# Fitting an antibody to a greasy, charged patch on Spo0A

Leucines and lysines sit side by side on this patch of a Stage 0 sporulation protein A (Spo0A) homolog from Bacillota. A binder has to cover the oily groups without burying the charged ones unpaired. Here an antibody Fv takes on that problem, with each mutant built on the running best and compared with it. All structures and outcomes come from a structural model, so treat them as likely but unverified predictions.

Target: MNINEMTVLICDDSMFARKKLSMSISGFGVKAVYEAADGEEAVSKYKEFKPDVVFMDIIMPKVTGIEALKQIIAEDPDAKVIMASSVGTQSHLKDALKSGAVDFLQKPIADNDALNVLENVAKGVL

Starting Fv: VH: EVQLVQSGAEVKKPGSSVKVSCKASGYTLIITPINWVRQAPGQGLEWMGEIIIKFNFTFYAQKFQGRVTITADKSTSTAYMELSSLRSEDTAVYYCARASREARKRGVLDYWGQGTTVTVSS VL: DIQMTQSPSSLSASVGDRVTITCRISENIGDELAWYQQKPGKAPKLLIYAADNLDDGVPSRFSGSGSGTDFTLTISSLQPEDFATYYCQHYYGNVYTFGQGTKLEIK

Predicted starting complex, target first:
Amino acid sequence: MNINEMTVLICDDSMFARKKLSMSISGFGVKAVYEAADGEEAVSKYKEFKPDVVFMDIIMPKVTGIEALKQIIAEDPDAKVIMASSVGTQSHLKDALKSGAVDFLQKPIADNDALNVLENVAKGVL
Amino acid sequence: EVQLVQSGAEVKKPGSSVKVSCKASGYTLIITPINWVRQAPGQGLEWMGEIIIKFNFTFYAQKFQGRVTITADKSTSTAYMELSSLRSEDTAVYYCARASREARKRGVLDYWGQGTTVTVSS
Amino acid sequence: DIQMTQSPSSLSASVGDRVTITCRISENIGDELAWYQQKPGKAPKLLIYAADNLDDGVPSRFSGSGSGTDFTLTISSLQPEDFATYYCQHYYGNVYTFGQGTKLEIK
């Protein structure tokens, strides 16, 4: 598939981080960008929109990113969820990998890292 | 396809160090944990530790804490295991193995390197 | 570290026999247990994952069972090629452990 056919969901409880990544992803020419501010909203929007790629912050209030990941993978084993983390959460990264995340990016997410993930999903590498 | 290729056999003296390499293929293998497991002659398997190459995150079995150092070179997709202060009981075959990324099998060691024999003798 | 006790340590059996190997774990690990087969001079080969799921290409005479702290590998009708050493391994948490192994010898 081409990047301009892709839909992306961005899940982060920080409005600044979420909007910054949303602007970057939109700038790559994707079909649509959806946003979620917590894990519960992330699961709900995944079910509604079935995005091709999800960027998921590990640490969010209420429902964590790891718990949201588990729920999404239980519903759709083929989901392409990329976890994002601030420094220092090695156990969370390992748990996310064991829970079915396809990749990790360190926050703040660089534009070239986000684009590379989208290209790899579009090629079927991820 | 997944391939794990290890460095060749080594003979070492007590008190020295050994560093074994494990070259993995493919981008996705730098995010997949690479595990180190050893087996002394006639003995069982011992899990030593693991690394996630992309982030250089490591976990070690308590028995080896302080003597083992697991590192990686992302540019060559290669993991390294260094064991220091060698003793005769460290004579073993050392394996690297990939932890599966498949949701149903995640964490199991589904691909293994060929093994590296390390002999410690005076 | 989580303690694992595998039994028996060795076993002699005849072709056609049913063989049972057990693994007991010091804490509840859910189903995060695997079984491996190792033949002399070879790296271990995955047989069973998540306690009771056969890996691809593994003969159906192999089966796994159990959850929590007690796990079993069964070979329903032993074949000559099943002569090997068998290991359980948990992959729960951050630090993993292997059982001591069970050497299966054919009479």
């Amino acid at each position: 598939m081409n990047i301009n056919e892709m839909t992306v969901l961005i899940c982060d409880d920080s409005m600044f981080a979420r909007k910054k990544l949303s602007m970057s992803i939109s700038g790559f020419g994707v079909k649509a960008v959806y946003e979620a501010a917590d894990g519960e909203e992330a699961v709900s929007k995944y079910k509604e929109f079935k995005p091709d790629v999800v960027f998921m912050d590990i640490i969010m209030p209420k429902v964590t990113g790891i718990e949201a990941l588990k729920q999404i993978i239980a519903e759709d084993p083929d989901a392409k969820v990329i976890m994002a983390s601030s420094v220092g959460t090695q156990s969370h990264l390992k748990d996310a990998l064991k829970s079915g995340a396809v990749d990790f990016l360190q926050k703040p997410i660089a534009d070239n890292d986000a684009l590379n993930v989208l290209e790899n999903v579009a090629k079927g590498v991820l | 396809e997944v391939q794990l290729v290890q460095s060749g056999a080594e003979v070492k003296k007590p008190g020295s160090s050994v560093k074994v390499s494990c070259k993995a293929s493919g981008y996705t293998l730098i995010i997949t944990p690479i595990n180190w497991v050893r087996q002394a002659p006639g003995q069982g398997l011992e899990w030593m530790g693991e690394i996630i190459i992309k982030f250089n995150f490591t976990f070690y079995a308590q028995k080896f804490q302080g003597r083992v150092t697991i590192t990686a070179d992302k540019s060559t997709s290669t993991a390294y295991m260094e064991l220091s202060s060698l003793r005769s009981e460290d004579t073993a075959v050392y394996y690297c193995a990939r932890a599966s990324r498949e949701a149903r099998k995640r964490g199991v060691l589904d691909y293994w390197g060929q093994g590296t024999t390390v002999t410690v003798s005076s | 570290d989580i303690q694992m006790t595998q039994s028996p340590s060795s076993l002699s059996a005849s072709v056609g026999d049913r063989v049972t190997i057990t693994c007991r774990i010091s804490e509840n690990i859910g189903d995060e247990l695997a079984w491996y087969q190792q033949k002399p001079g070879k790296a271990p080969k995955l047989l069973i994952y998540a306690a009771d799921n056969l890996d691809d290409g593994v003969p159906s005479r192999f089966s796994g069972s159990g959850s929590g702290t007690d796990f079993t590998l069964t070979i329903s009708s032993l074949q000559p090629e099943d002569f090997a050493t068998y290991y359980c391994q948990h992959y729960y948490g951050n630090v993993y452990t292997f059982g001591q192994g069970t050497k299966l010898e054919i009479k």

Numbering is sequential along each chain. Antibody residues are marked heavy or light, and all others belong to the target.

At the start, heavy CDR-H2 lays aromatic rings against the target's Gln90, Leu93 and Phe104. Salt bridges join heavy Glu50 to Lys94, heavy Lys54 to Asp103, and light Glu32 to Lys98.

## Light G93R

Light Gly93, in CDR-L3, only grazes the target's Lys94 and Lys98. What happens with arginine there?

Prediction: The calculation strongly disfavors it, and finds no reliable binding mode. Bulk, positive charge or lost backbone flexibility could each be responsible.

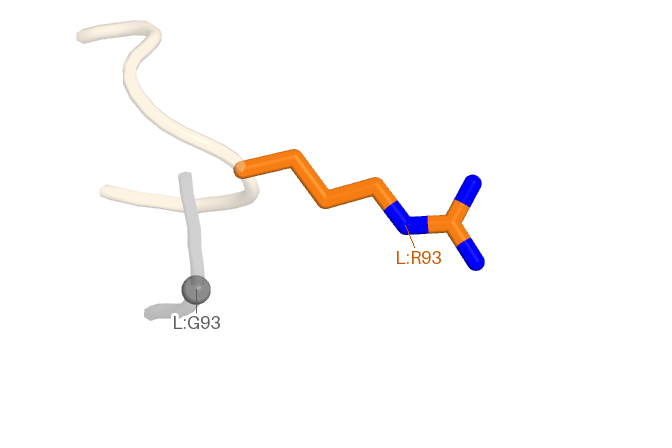
Light G93R, with no target residue near enough to draw; close-ups show old side chains in gray, new ones in orange and target residues in blue. Dashes in these pictures mark polar contacts in a single prediction; some don't hold up in repeat predictions, and the text doesn't count them.

## Light N94R

Next door, light Asn94 makes a backbone hydrogen bond to the target's Lys94. How does arginine fare here?

Prediction: Binding is predicted to weaken. The model cannot place the antibody with confidence, perhaps because the new positive charge repels the lysine.

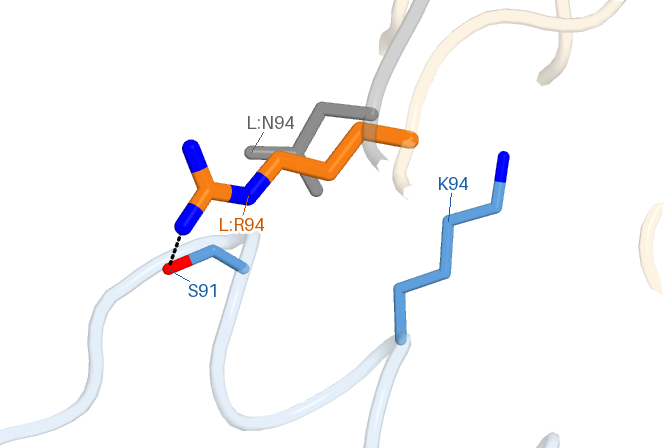
Light N94R with target Ser91 and Lys94.

## Light G93S

Can serine, small and neutral, replace light Gly93 at the fringe of the two lysines?

Prediction: This mutant is expected to be a far weaker binder, with no dependable pose. Since serine suffers as arginine does, the loop probably needs glycine's tiny size or unusual backbone angles.

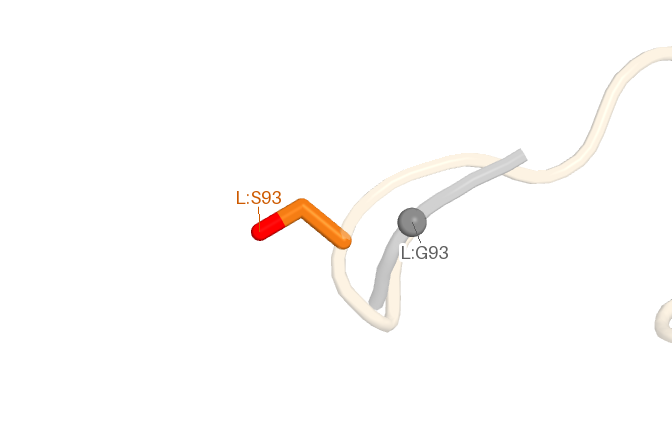
Light G93S laid onto the earlier design's pose, with no target residue near enough to draw.

## Light N94D

Aspartate has nearly the shape of light Asn94, whose backbone bonds to Lys94. What does its negative charge do?

Prediction: The mutant is predicted to bind more tightly and becomes the running best. Light Asp94 keeps the backbone bond, and now nestles against and hydrogen-bonds to the target's Ser91. Its charge may also suit the nearby lysine.

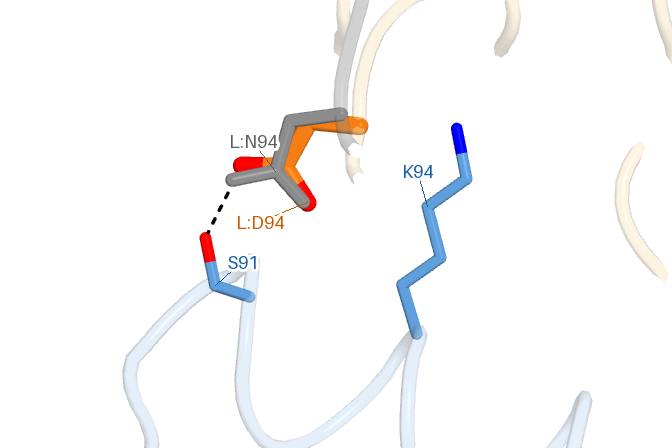
Light N94D with target Ser91 and Lys94.

## Heavy L29P, F57W and T58H

Heavy Leu29 rests on the target's Val125 and Leu126, heavy Phe57 covers Gln90 and Leu93, and heavy Thr58 makes a backbone hydrogen bond to Gln90. What if all three change?

Prediction: The predicted effect is negative. The tryptophan keeps the same partners, but the proline has no lasting contact and the histidine only brushes Gln90. Those losses may outweigh a new contact between heavy Tyr27 and Val125.

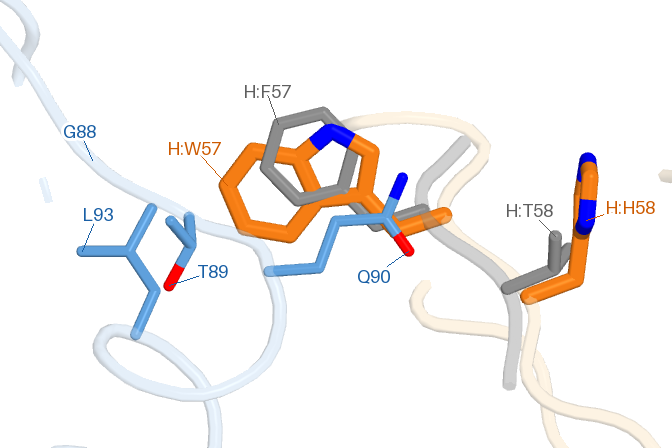
Heavy F57W and T58H near target Gln90 and Leu93.

## Heavy F57H, F59N and R104L

Heavy Phe57 and Phe59 together cover the target's Gln90, Leu93 and Lys94, while heavy Arg104 has no regular partner. How do histidine, asparagine and leucine compare?

Prediction: Binding is predicted to weaken sharply, and the pose becomes uncertain. Making both rings smaller and more polar plausibly strips away hydrophobic cover, though no single mutation can be blamed.

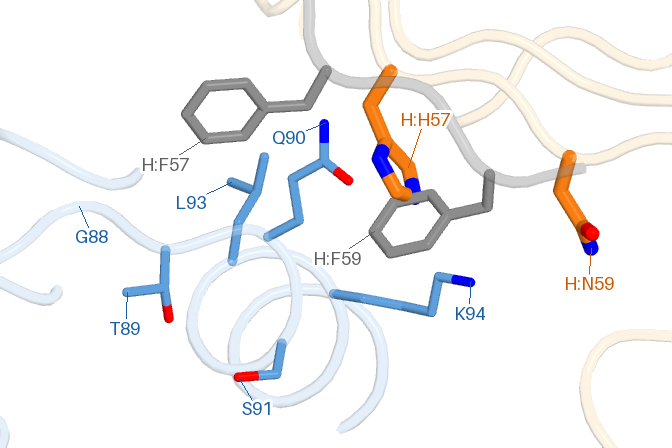
Heavy F57H and F59N near target Gln90, Leu93 and Lys94.

## Heavy I52M and T58H, light Y92E

Heavy Ile52 sits against the target's Leu93 and Leu97, heavy Thr58 bonds to Gln90, and light Tyr92 skims Lys98. What comes of replacing them together?

Prediction: The combination is heavily disfavored by the calculation, which gives no trustworthy complex. Flexible methionine may fit the leucines less snugly than isoleucine, but the cause is unresolved.

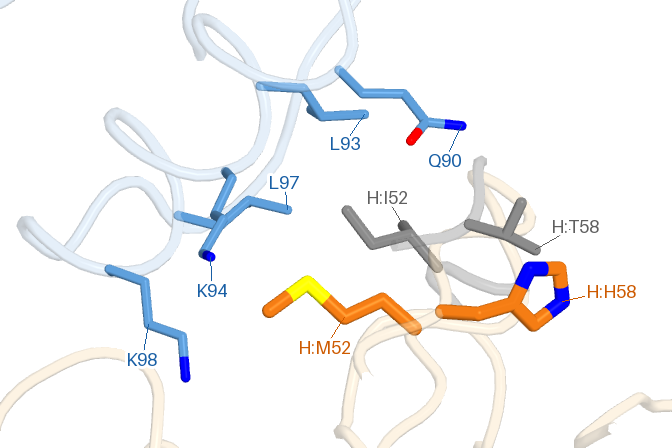
Heavy I52M and T58H near target Gln90, Leu93 and Leu97.

## Light D94Q

Light Asp94 engages the target's Ser91 and bonds to Lys94 through the backbone. Does longer, neutral glutamine do the same job?

Prediction: The mutant is predicted to bind more weakly. Glutamine keeps the backbone bond and leans on Lys94, but loses Ser91. Heavy Arg101 gains bonds to the target's backbone without making up the difference. Position 94 seems to prefer a short acid.

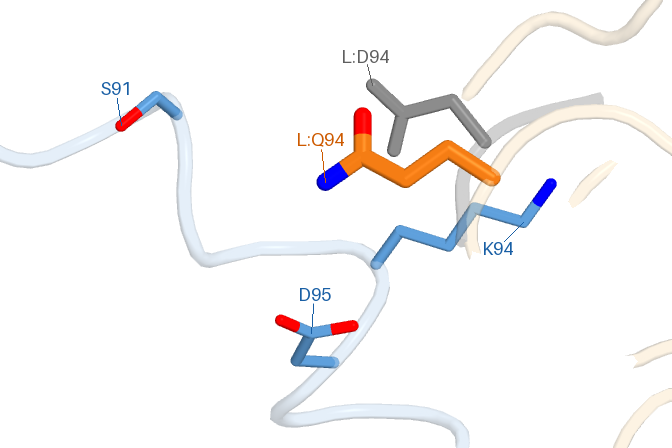
Light D94Q with target Ser91, Lys94 and Asp95.

## Heavy F55Y and F57Y, light Y91Q

Heavy Phe55 lies against the target's Leu93 and Phe104, heavy Phe57 against Gln90 and Leu93, and light Tyr91 makes a backbone bond to Lys98. What do two hydroxyls and a glutamine bring?

Prediction: A weaker binder is expected. Heavy Tyr55 adds hydrogen bonds to Asp103 and the Phe104 backbone. However, heavy Tyr57 trades Leu93 for Lys94, light Gln91 loses the Lys98 bond, and heavy Ile31 and Ile52 slip off Leu97 and Leu93, respectively. The new polar contacts apparently cannot offset these losses.

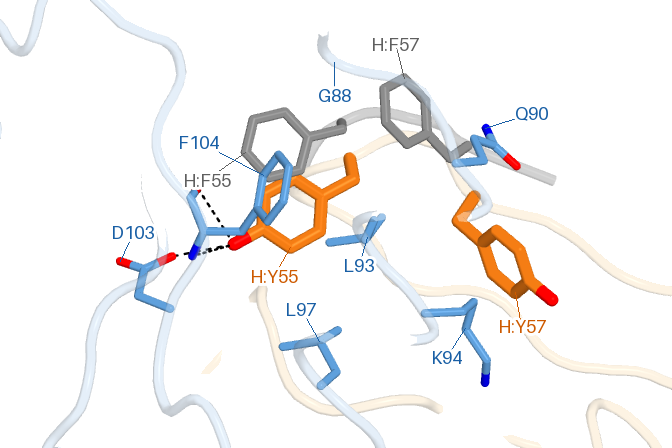
Heavy F55Y and F57Y near target Gln90, Leu93, Asp103 and Phe104.

## Heavy L29F and F55D, light G93H

Heavy Leu29 touches the target's Val125 and Leu126, and heavy Phe55 touches Leu93 and Phe104. In the running best, light Gly93 makes a backbone bond to Lys98. How does this trio of mutations fare?

Prediction: The predicted effect is strongly negative, with no credible pose. Replacing the glycine could be enough, judging by the earlier mutants, and aspartate is a poor chemical match for the oily patch.

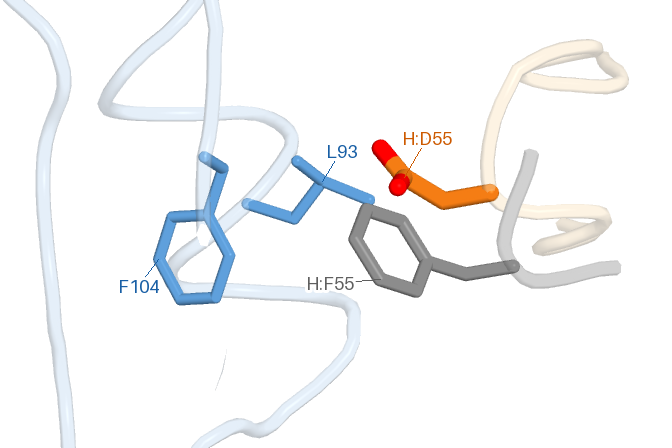
Heavy F55D with target Leu93 and Phe104.

## Heavy A103R

Heavy Ala103, in CDR-H3, contacts the target's Ile73. What does a much longer side chain do?

Prediction: Predicted binding is essentially unchanged, so the running best stays. Arginine lies against Pro77 instead of Ile73, which looks like an even trade.

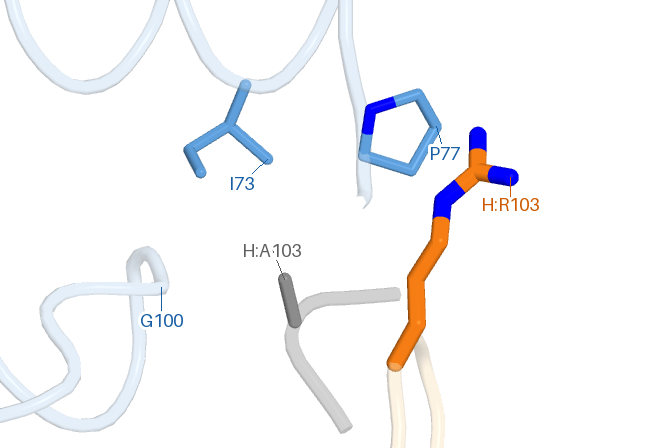
Heavy A103R with target Ile73, Pro77 and Gly100.

## Heavy K54Y, light Y92N and G93S

Heavy Lys54 forms the salt bridge with the target's Asp103, light Tyr92 grazes Lys98, and light Gly93 bonds to that lysine through the backbone. What follows from changing all three?

Prediction: The mutant is predicted to bind far more weakly, and no clear pose emerges. G93S is very costly alone, so this says little about the value of the salt bridge.

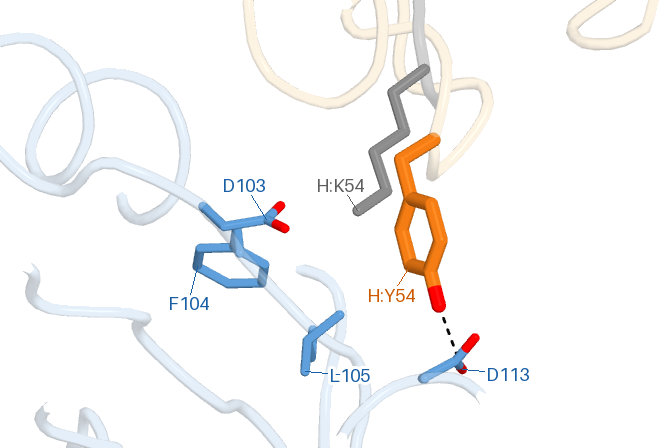
Heavy K54Y near target Asp103 and Phe104.

## Light Y91W

Light Tyr91 holds the target's Lys98 by a backbone hydrogen bond. Can tryptophan stand in?

Prediction: The calculation disfavors it by a wide margin and cannot settle on a complex. The contacts do not explain why, though the larger ring might distort CDR-L3.

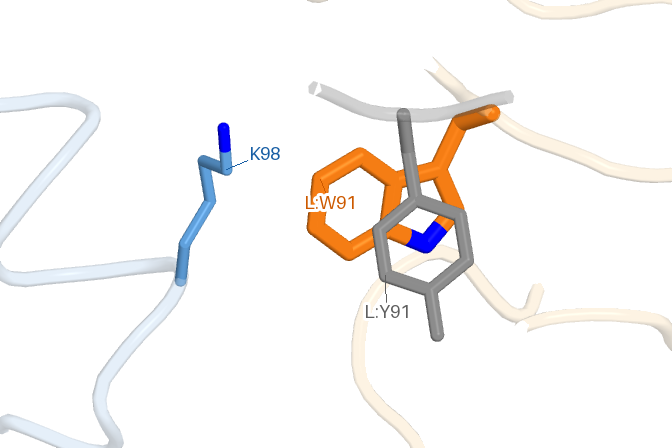
Light Y91W with target Lys98.

## Light Y96E

Light Tyr96 lies along the target's Lys94 and hydrogen-bonds to it. What does glutamate offer the lysine?

Prediction: The mutation is predicted to weaken binding. Glutamate hardly reaches Lys94 and forms no salt bridge. Opposite charge seems a poor substitute for tyrosine's reach, especially as heavy Glu50 already pairs with this lysine.

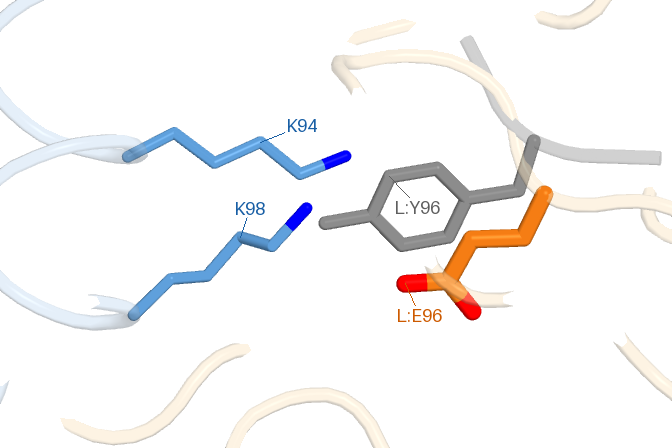
Light Y96E with target Lys94 and Lys98.

## Heavy F55Y, R104Y and G107M

Heavy Phe55 contacts the target's Leu93 and Phe104. In CDR-H3, heavy Arg104 has no consistent contact and heavy Gly107 just skims Lys98. What do two tyrosines and a methionine change?

Prediction: This mutant is expected to be a much stronger binder and becomes the running best. Heavy Tyr55 stays on Leu93 and bonds to the Phe104 backbone. Heavy Tyr104 covers Ile73 and Pro77 and bonds to the Ile73 backbone. Heavy Met107 settles against Lys94, Leu97 and Lys98, while heavy Leu29 and Ile31 pick up Val102. Filling unused space in CDR-H3 plausibly helps, but none of the three mutations is tested alone.

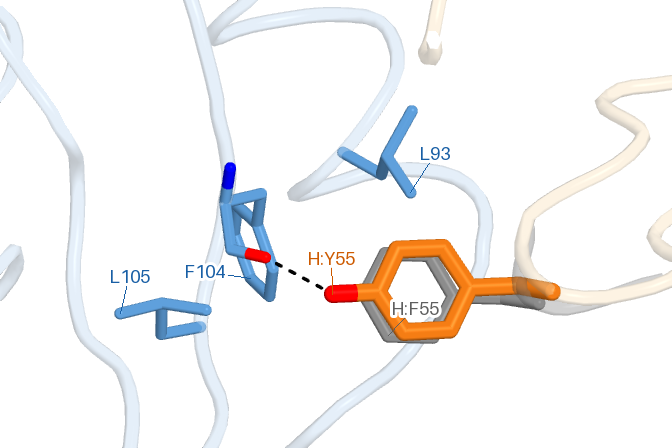
Heavy F55Y with target Leu93, Phe104 and Leu105.

## Heavy L29S

Heavy Leu29, in CDR-H1, now rests on the target's Val102. What happens with serine?

Prediction: The predicted effect is negative, and leucine stays. Serine makes no lasting contact, heavy Ile31 lets go of Val102, and heavy Pro33 leaves Leu97. Despite some new contacts elsewhere, the leucine appears to help seat this loop.

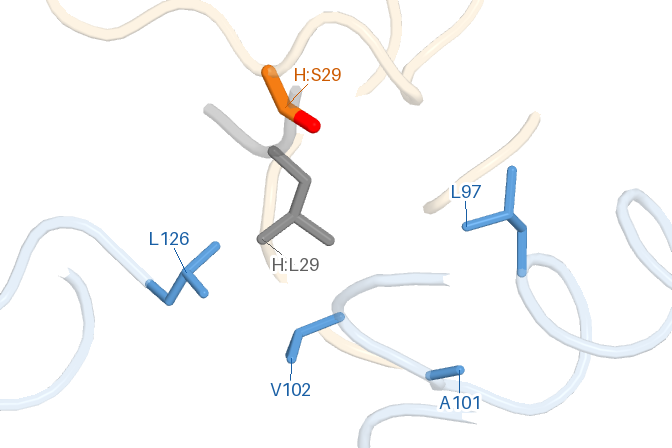
Heavy L29S near target Leu97, Val102 and Leu126.

## What this target wants

The best design overall carries light N94D with heavy F55Y, R104Y and G107M. It is predicted to bind much more tightly than the starting Fv, with a confidently modelled interface.

Final Fv: VH: EVQLVQSGAEVKKPGSSVKVSCKASGYTLIITPINWVRQAPGQGLEWMGEIIIKYNFTFYAQKFQGRVTITADKSTSTAYMELSSLRSEDTAVYYCARASREAYKRMVLDYWGQGTTVTVSS VL: DIQMTQSPSSLSASVGDRVTITCRISENIGDELAWYQQKPGKAPKLLIYAADNLDDGVPSRFSGSGSGTDFTLTISSLQPEDFATYYCQHYYGDVYTFGQGTKLEIK

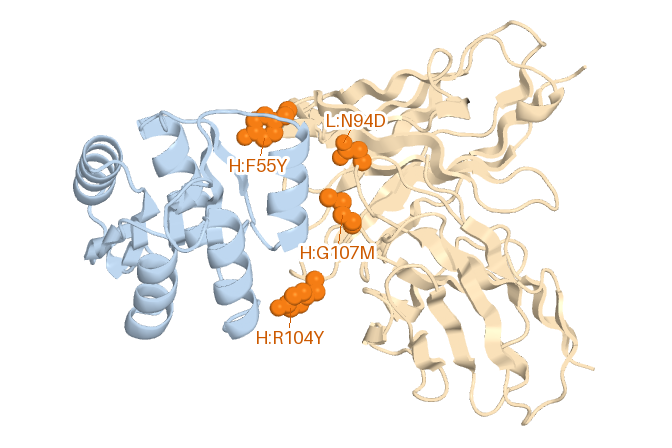
The final complex, with the target in pale blue, the antibody in pale orange and side chains that differ from the start as orange spheres.

The predictions favor hydrophobic cover for the target's Leu93, Leu97 and Val102, supplied by heavy Leu29, Ile31, Pro33 and Ile52 and by rings at heavy 55 and 57. Heavy Phe59 extends the cover over Gln90 and Lys94. As a set, they also favor tyrosines at heavy 55 and 104, bonding to target backbone, and methionine at heavy 107, lying between the lysines.

The favored design pairs the target's Lys94 with heavy Glu50 and light Tyr96, Lys98 with light Glu32, and Asp103 with heavy Lys54. In CDR-L3, whose backbone holds both lysines, the calculations prefer light Tyr91, Gly93 and a short acid at 94.

They argue against replacing that glycine, enlarging light Tyr91, putting arginine at light 94 or trading light Tyr96 for glutamate. Small polar side chains over the oily surface are also disfavored, most clearly at heavy 29.